# Nanobody recognition of an Aspergillus CipC-like protein

The target was the CipC-like antibiotic response protein of *Aspergillus*: MTWFGDDHENAHHHKAVSEAQGHEGHLSHDAIGGAAAYEAMKKWQEHQAANGKPSDHAKAKEIGVGLATAAVTHLFETKGLNAIDRQKAEHRAKKDAEEAIARQY

The starting binder was a nanobody (VHH), numbered sequentially along its chain: QVQLVESVGGLVQPGDSLRLSCAASGPSSFILGMAWFRQVPGKEREFVSHIDLLGSGKYADSVEGRFTISRDSAKRTVYLQMNTLAPEDTAAYYCAATDLFDEENPDEDSFDSWGQGTLVTVSS

Co-folded model of the target and the binder:
């Protein structure tokens, strides 16, 4: 089950952020938000494989928003992103995760 | 690796209340759930409470109705409000965190990060 293809903007953001360890002072909130959405949807896939797809679309959206928020927190703390607008990154991540989940329902 | 730091426990009397907190600090793993366990010396560590990504709490039968778990995701902190404490609640209390999203599995093996523990003593 593929949420973002290898050529999708968010897959590219995730790769760039993963490779940037302390060297990318120009990473944008869109790049962080996209990377977070990518990680969130990978965790979503793991959940579905273990527990099945939630039947309630509203609950699925809540899970997606929660995963996106957790992914942003993880990236900000592990990558030291003090210069990046966290609220904008979170907004992008939540939006992208909600949209990816909506395509399944 | 995240470090989990529990608040100072204490010595209390039967019927008292106590609130424990546990804060994540340092570079963190992907935290999707947090829990409290407790251990009486010479016994196996036992589950007390778990809070999932959505804020849903689960409790061991022995504490349900008396203990409440909550989470402040902005600070990555979990709390355990312990009311109506009894001598059998005396234990070392441990905070734990997991990067697995599983609402129905509070299995000790699911948690990859653990605090150092804090002692709660309820006088007999």
């Amino acid at each position: 089950m593929t949420w973002f293809g290898d050529d999708h903007e968010n897959a590219h953001h995730h790769k760039a952020v993963s490779e940037a360890q302390g060297h990318e002072g120009h990473l944008s909130h869109d790049a962080i938000g996209g990377a977070a959405a990518y990680e969130a949807m990978k965790k979503w896939q793991e959940h579905q494989a273990a527990n099945g797809k939630p039947s309630d679309h509203a609950k699925a959206k809540e899970i997606g928003v929660g995963l996106a928020t957790a992914a942003v927190t993880h990236l900000f703390e592990t990558k030291g992103l003090n210069a990046i607008d966290r609220q904008k990154a979170e907004h992008r991540a939540k939006k992208d995760a909600e949209e990816a989940i909506a395509r399944q329902y | 690796q995240v470090q989990l730091v529990e608040s100072v426990g204490g010595l209390v009397q039967p019927g008292d209340s106590l609130r424990l907190s546990c804060a994540a600090s340092g570079p963190s793993s992907f935290i999707l759930g947090m829990a409290w366990f407790r251990q009486v010396p010479g016994k196996e560590r036992e589950f007390v409470s778990h809070i999932d990504l959505l804020g849903s709490g689960k409790y061991a039968d022995s504490v349900e109705g008396r203990f409440t778990i909550s989470r402040d995701s902005a600070k990555r902190t979990v709390y355990l409000q312990m009311n109506t404490l009894a001598p059998e609640d005396t234990a070392a209390y441990y905070c734990a965190a997991t990067d697995l999203f599983d609402e129905e599995n509070p299995d000790e093996d699911s948690f990859d990060s653990w605090g150092q523990g804090t002692l709660v003593t309820v006088s007999s």

All structures here were computed, and every statement about binding is a prediction from a modelled interface, not a measurement.

## The leucines of CDR2

The first design, Leu53Gln in the binder's CDR2, was predicted to impair binding relative to the starting sequence, which served as the baseline. Leu53 had rested against target Gly66 and Leu67, whereas the glutamine variant could not be placed reliably. Glycine leaves an open patch on a helix, and this one, bordered by leucine, probably offered little to a polar amide.

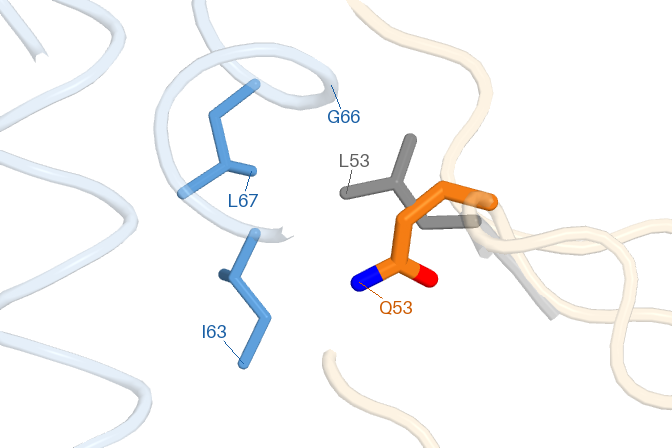
Leu53Gln laid onto the earlier pose near target Ile63, Gly66 and Leu67, with the old side chain gray, the new one orange and target residues blue. Each close-up shows one of several predicted models, with close polar atoms joined by dashes; the text goes by what most predictions agree on, which may be fewer bonds.

Next door, Leu54Lys was predicted to destabilize the complex. The leucine had lain against target Lys59, Glu62 and Ile63, but no dependable arrangement emerged with lysine. Although lysine might have paired with Glu62, it would also have brought a charge toward Ile63 and the similarly charged Lys59.

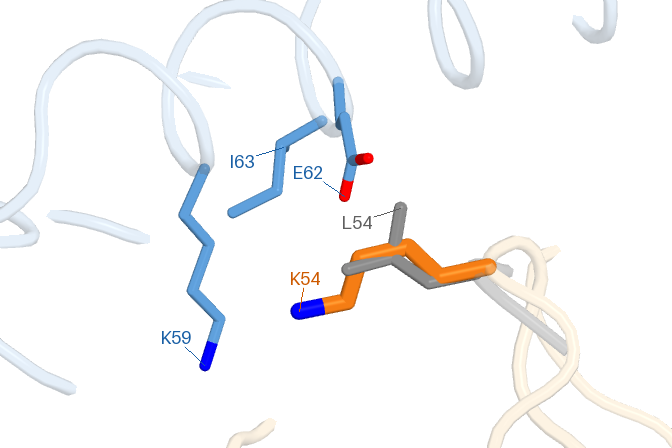
Leu54Lys laid onto the earlier pose, with target Lys59, Glu62 and Ile63.

With Leu54Ile, predicted binding was essentially unchanged. Isoleucine kept the contacts with target Glu62 and Ile63 and gave up the one with Lys59. An aliphatic side chain of the same size was evidently an adequate replacement, but without a gain the baseline kept its leucine.

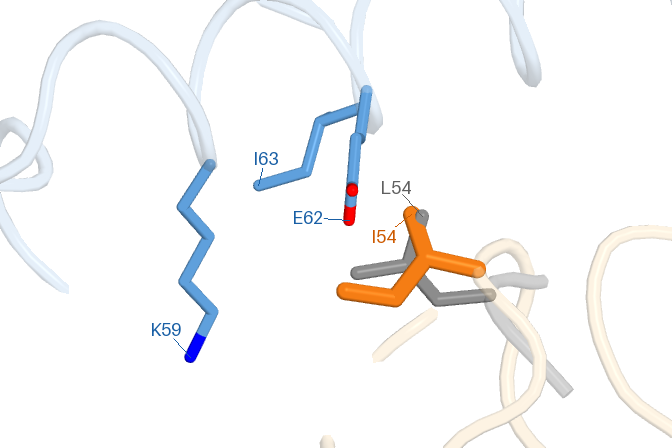
Leu54Ile beside target Lys59, Glu62 and Ile63.

## CDR3 and position 54

Glu103Asp, in the binder's CDR3, likewise left the predicted stability of the complex about the same and was not retained. Neither acid made a lasting contact with the target. Elsewhere, a hydrogen bond from binder Ser28 to target Glu77 disappeared at no apparent cost.

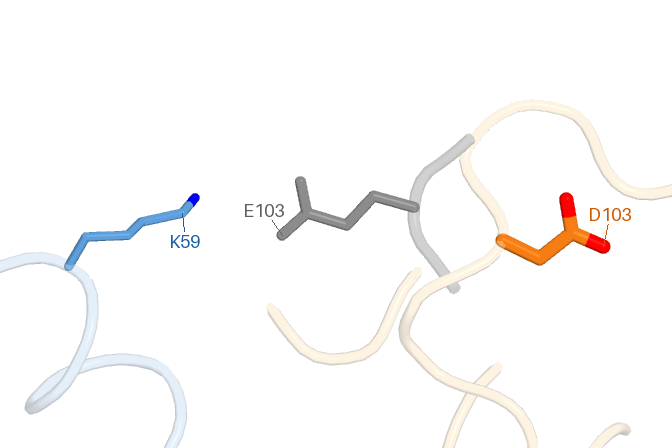
Glu103Asp shown with target Lys59.

The substitution Leu54Phe was predicted to impair binding. Leucine's contacts with target Lys59, Glu62 and Ile63 gave way to an uncertain binding mode. Hydrophobicity alone therefore seemed insufficient here, perhaps because a broad, rigid ring fitted less well than a branched chain.

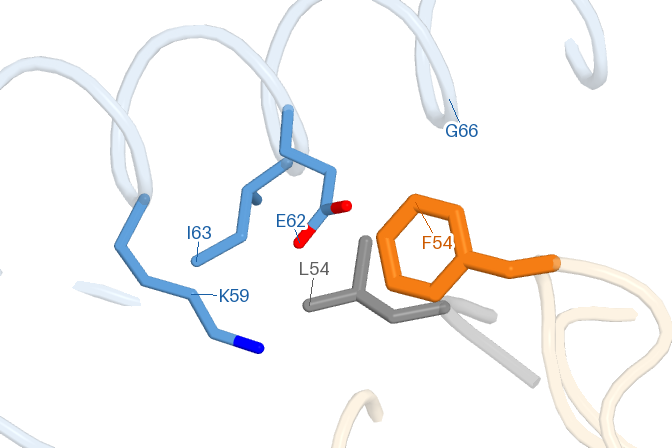
Leu54Phe among target Lys59, Glu62, Ile63 and Gly66.

A design combining Leu54Phe with Phe101Val was also predicted to destabilize the baseline complex. In CDR3, Phe101 had leaned on target His47 and Ile63, sharing the latter with Leu54, and the double variant had no well-defined position. Valine would cover less of that surface, but since Leu54Phe was unfavorable alone, the effect of shrinking residue 101 remained unresolved.

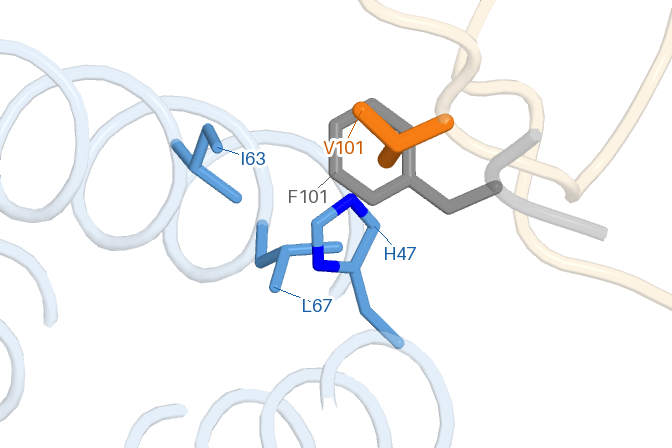
The Phe101Val substitution of this pair, with target His47, Ile63 and Leu67.

Leu54Glu was predicted to impair binding, and the starting sequence remained the baseline. The model again failed to settle on a placement. A carboxylate could in principle pair with target Lys59, but it would replace leucine's nonpolar contact with Ile63 and approach the acidic Glu62. Neither sign of charge had suited this position.

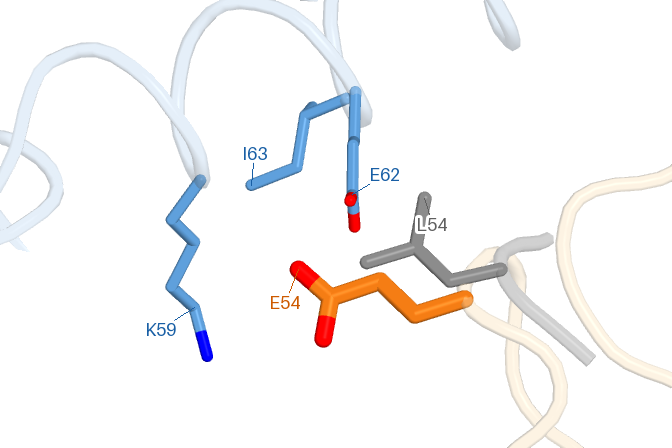
Leu54Glu next to target Lys59, Glu62 and Ile63.

## The nonpolar contacts of CDR1 and CDR2

In the binder's CDR1, Phe30Met was predicted to improve binding greatly, and this design became the baseline. Methionine touched the same target residues as phenylalanine: Lys43, Ala70, Ala71 and His74. Meanwhile, target Glu77 lost its hydrogen bond with binder Ser28 and its salt bridge with framework Arg76. These contacts did not account for the gain, although a flexible thioether chain may have followed the surface around the alanines more closely than a ring could.

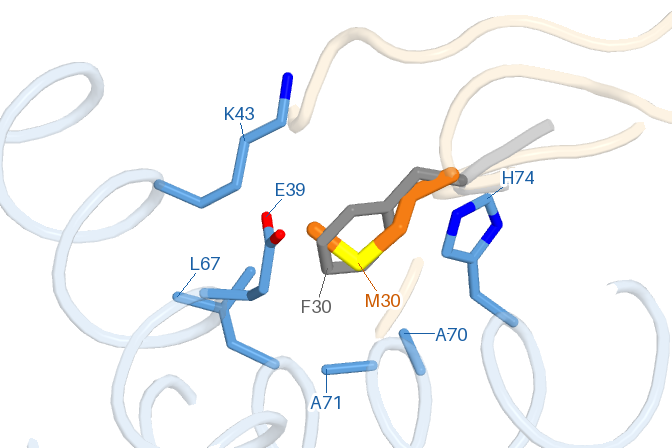
Phe30Met surrounded by target Glu39, Lys43, Leu67, Ala70, Ala71 and His74.

Introduced into the new baseline, Leu54Ala was predicted to destabilize the complex severely. Leu54 had now been in contact with target Glu62 and Ile63, and the alanine variant lacked a trustworthy fit. A methyl group was presumably too small to bury the same surface.

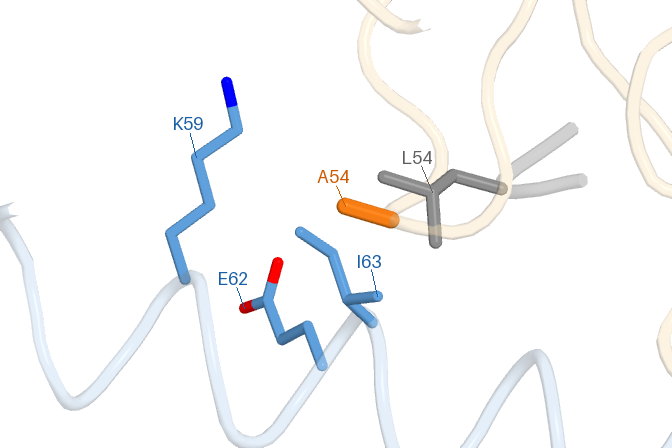
Leu54Ala with target Lys59, Glu62 and Ile63.

Leu53Arg was predicted to impair binding sharply as well. Where leucine had covered target Gly66 and Leu67, arginine left the nanobody's placement in doubt. Together with the glutamine result, this suggested that the patch had little use for a long side chain with a polar or charged end.

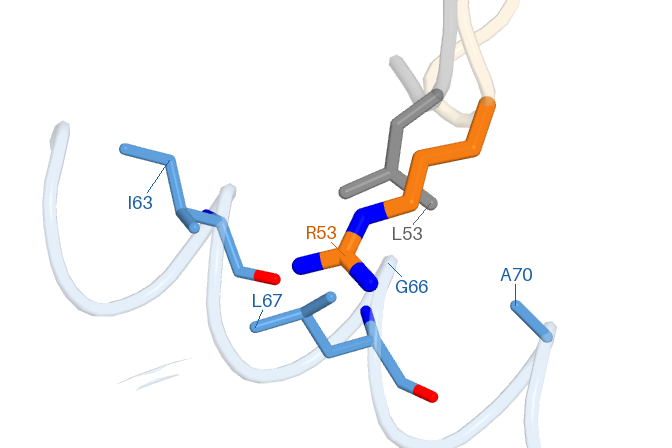
Leu53Arg laid onto the earlier pose, with target Ile63, Gly66, Leu67 and Ala70.

Together, Leu53Val and Leu54Ala were predicted to impair binding and were set aside. Val53 preserved the contacts with target Gly66 and Leu67, while Ala54 reached Glu62 but no longer Ile63. The penalty was smaller than for Leu54Ala alone, so valine may have partly offset the loss of the neighboring leucine.

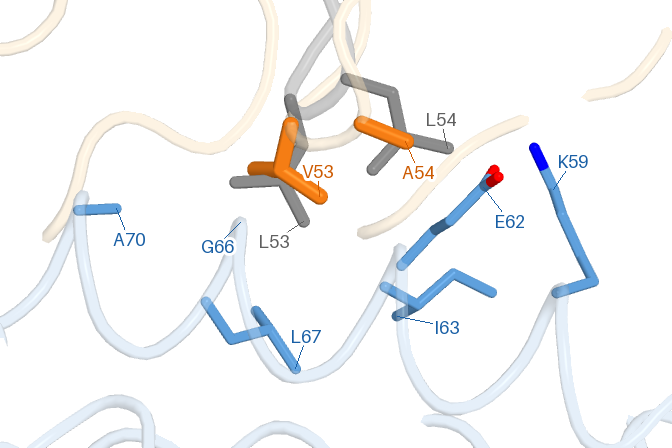
Leu53Val and Leu54Ala facing target Lys59, Glu62, Ile63, Gly66, Leu67 and Ala70.

The CDR1 pair Met30Ala and Leu32Phe was predicted to cause a large loss of stability in the complex. Met30 had spanned target Lys43, Ala70, Ala71 and His74, and Leu32 had adjoined Lys43 and Leu67. No reliable model of the variant complex was obtained. A gap at position 30, crowding at position 32, or both could have been responsible.

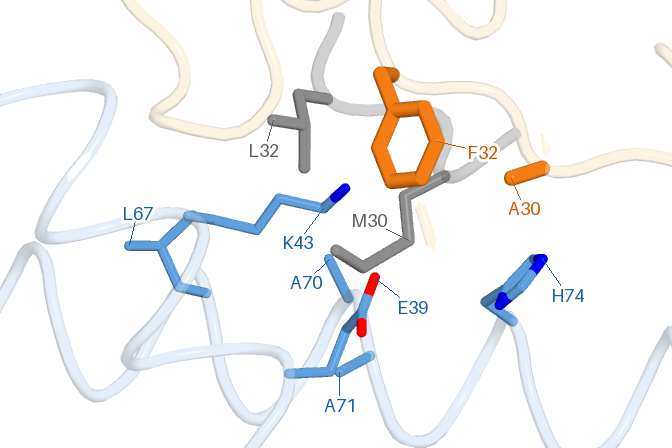
Met30Ala and Leu32Phe with target Glu39, Lys43, Leu67, Ala70, Ala71 and His74.

## CDR2 and the edges of the interface

Leu53Val combined with Ser56Asp was predicted to stabilize the complex, and both substitutions joined Met30 in the baseline. Valine maintained leucine's contacts with target Gly66 and Leu67, and neither serine nor aspartate at position 56 engaged the target consistently. A more compact fit at 53 or a longer-range attraction between Asp56 and target Lys59 was conceivable, but neither substitution was tested alone.

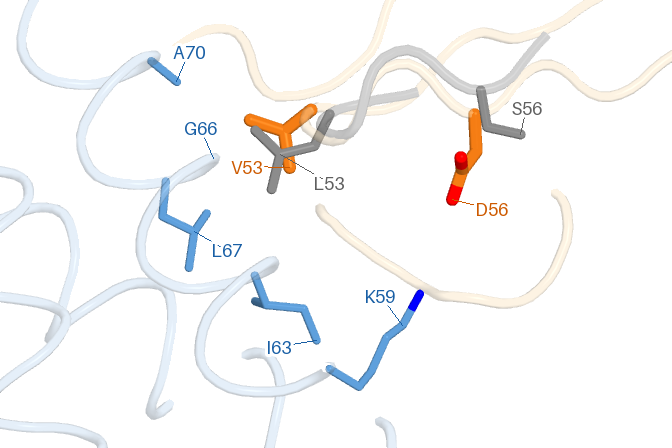
Leu53Val and Ser56Asp near target Lys59, Ile63, Gly66, Leu67 and Ala70.

On this background, Leu54Ala was once more predicted to impair binding. Alanine still touched target Glu62 and Ile63, though presumably over less area. Binder Asp52 and Asp56 formed salt bridges with target Lys59, and Ser28 gained a backbone hydrogen bond to target His74. However, backbone hydrogen bonds from framework Ser73 to target Thr73 and from framework Ala74 to target Arg86 were lost. The new polar contacts did not make up for what had been removed.

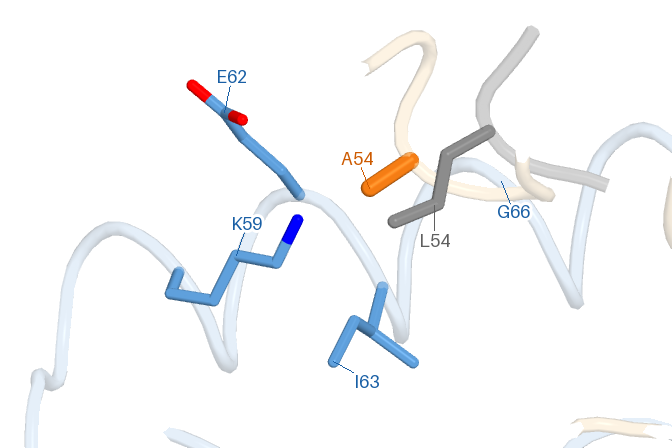
Leu54Ala beside target Lys59, Glu62, Ile63 and Gly66.

Pairing Ser28Gly with Leu54Ala was predicted to destabilize the complex relative to the same baseline. In CDR1, Ser28 had only grazed target His74 and Thr78, and glycine brushed just His74. Ala54 stayed against target Glu62 and Ile63. Binder Asp56 paired with target Lys59 but also came close to the like charge of Glu62, while framework Arg76 met target Thr73. The outcome resembled that of Leu54Ala alone, revealing no clear effect of the glycine.

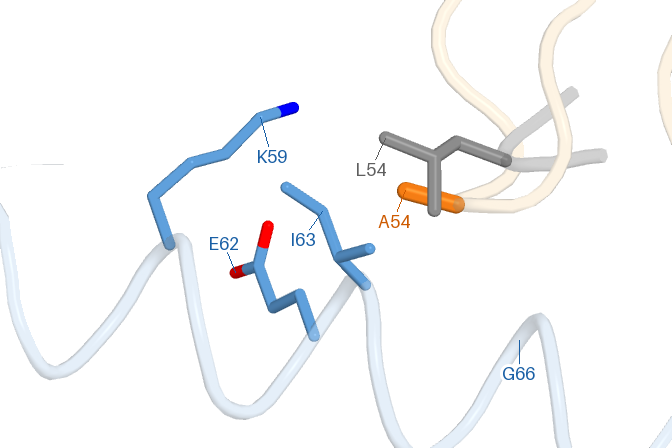
The Leu54Ala substitution of this pair, with target Lys59, Glu62, Ile63 and Gly66.

Asp52Asn, in CDR2, was predicted to improve binding and was carried forward. Neither side chain had a persistent target contact, so the effect appeared indirect. Binder Val53 shifted from target Gly66 and Leu67 to Ala70, and Asp99 in CDR3 regained a backbone hydrogen bond and a salt bridge with target Lys43, both present in the starting design. Removing a charge near binder Asp56 may have let the loop settle differently, though the contacts did not establish this.

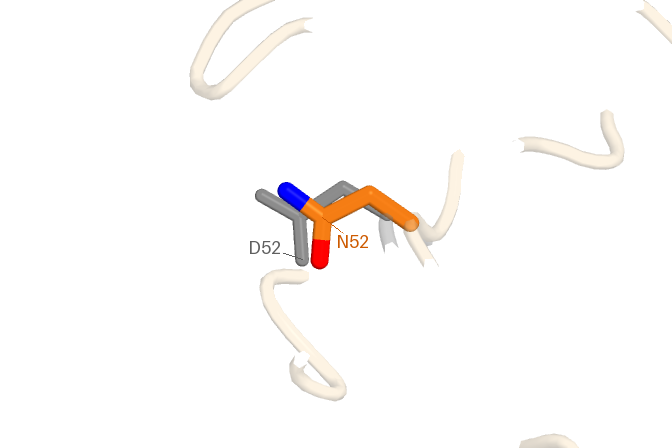
Asp52Asn, with no target residue close enough to be drawn.

## The interface as a whole

The best design carried Phe30Met, Asp52Asn, Leu53Val and Ser56Asp. It was predicted to bind far better than the starting nanobody, with moderate confidence in the modelled interface.

Its sequence was: QVQLVESVGGLVQPGDSLRLSCAASGPSSMILGMAWFRQVPGKEREFVSHINVLGDGKYADSVEGRFTISRDSAKRTVYLQMNTLAPEDTAAYYCAATDLFDEENPDEDSFDSWGQGTLVTVSS

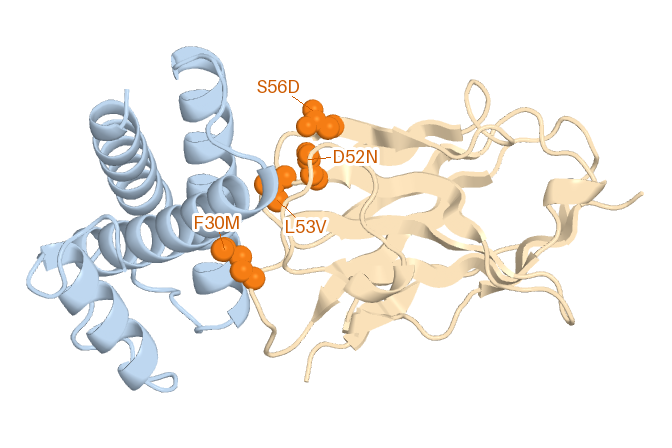
The whole final complex, with the target pale blue, the binder pale orange and the side chains that differ from the start as orange spheres.

The predictions favored a binder that covered the target's helical surface with well-sized nonpolar side chains. Methionine was much preferred to phenylalanine at binder position 30, where it finally met target Glu39, Lys43, Ala70, Ala71 and His74. Position 53 suited valine or leucine, near target Gly66, Leu67 and Ala70. Position 54 called for leucine or isoleucine against target Glu62 and Ile63. Binder Leu32 lay against target Lys43 and Leu67, and Phe101 against His47, Ile63 and Leu67, although neither was varied alone.

Polar contacts completed the modelled interface. Binder Asp99 and Glu103 paired with target Lys43 and Lys59, respectively. In the framework, Ser73 and Ala74 made backbone hydrogen bonds to target Thr73 and Arg86, and Arg76 rested against target Glu77. Just outside the contact surface, asparagine was favored over aspartate at binder position 52, while Asp56 was supported only in combination with Val53.

The predictions argued against glutamine or arginine at binder position 53, against lysine, glutamate, phenylalanine or alanine at 54, and against combining alanine at 30 with phenylalanine at 32. Overall, they favored a close aliphatic fit at positions 30, 53 and 54, even over designs that gained salt bridges at the edge.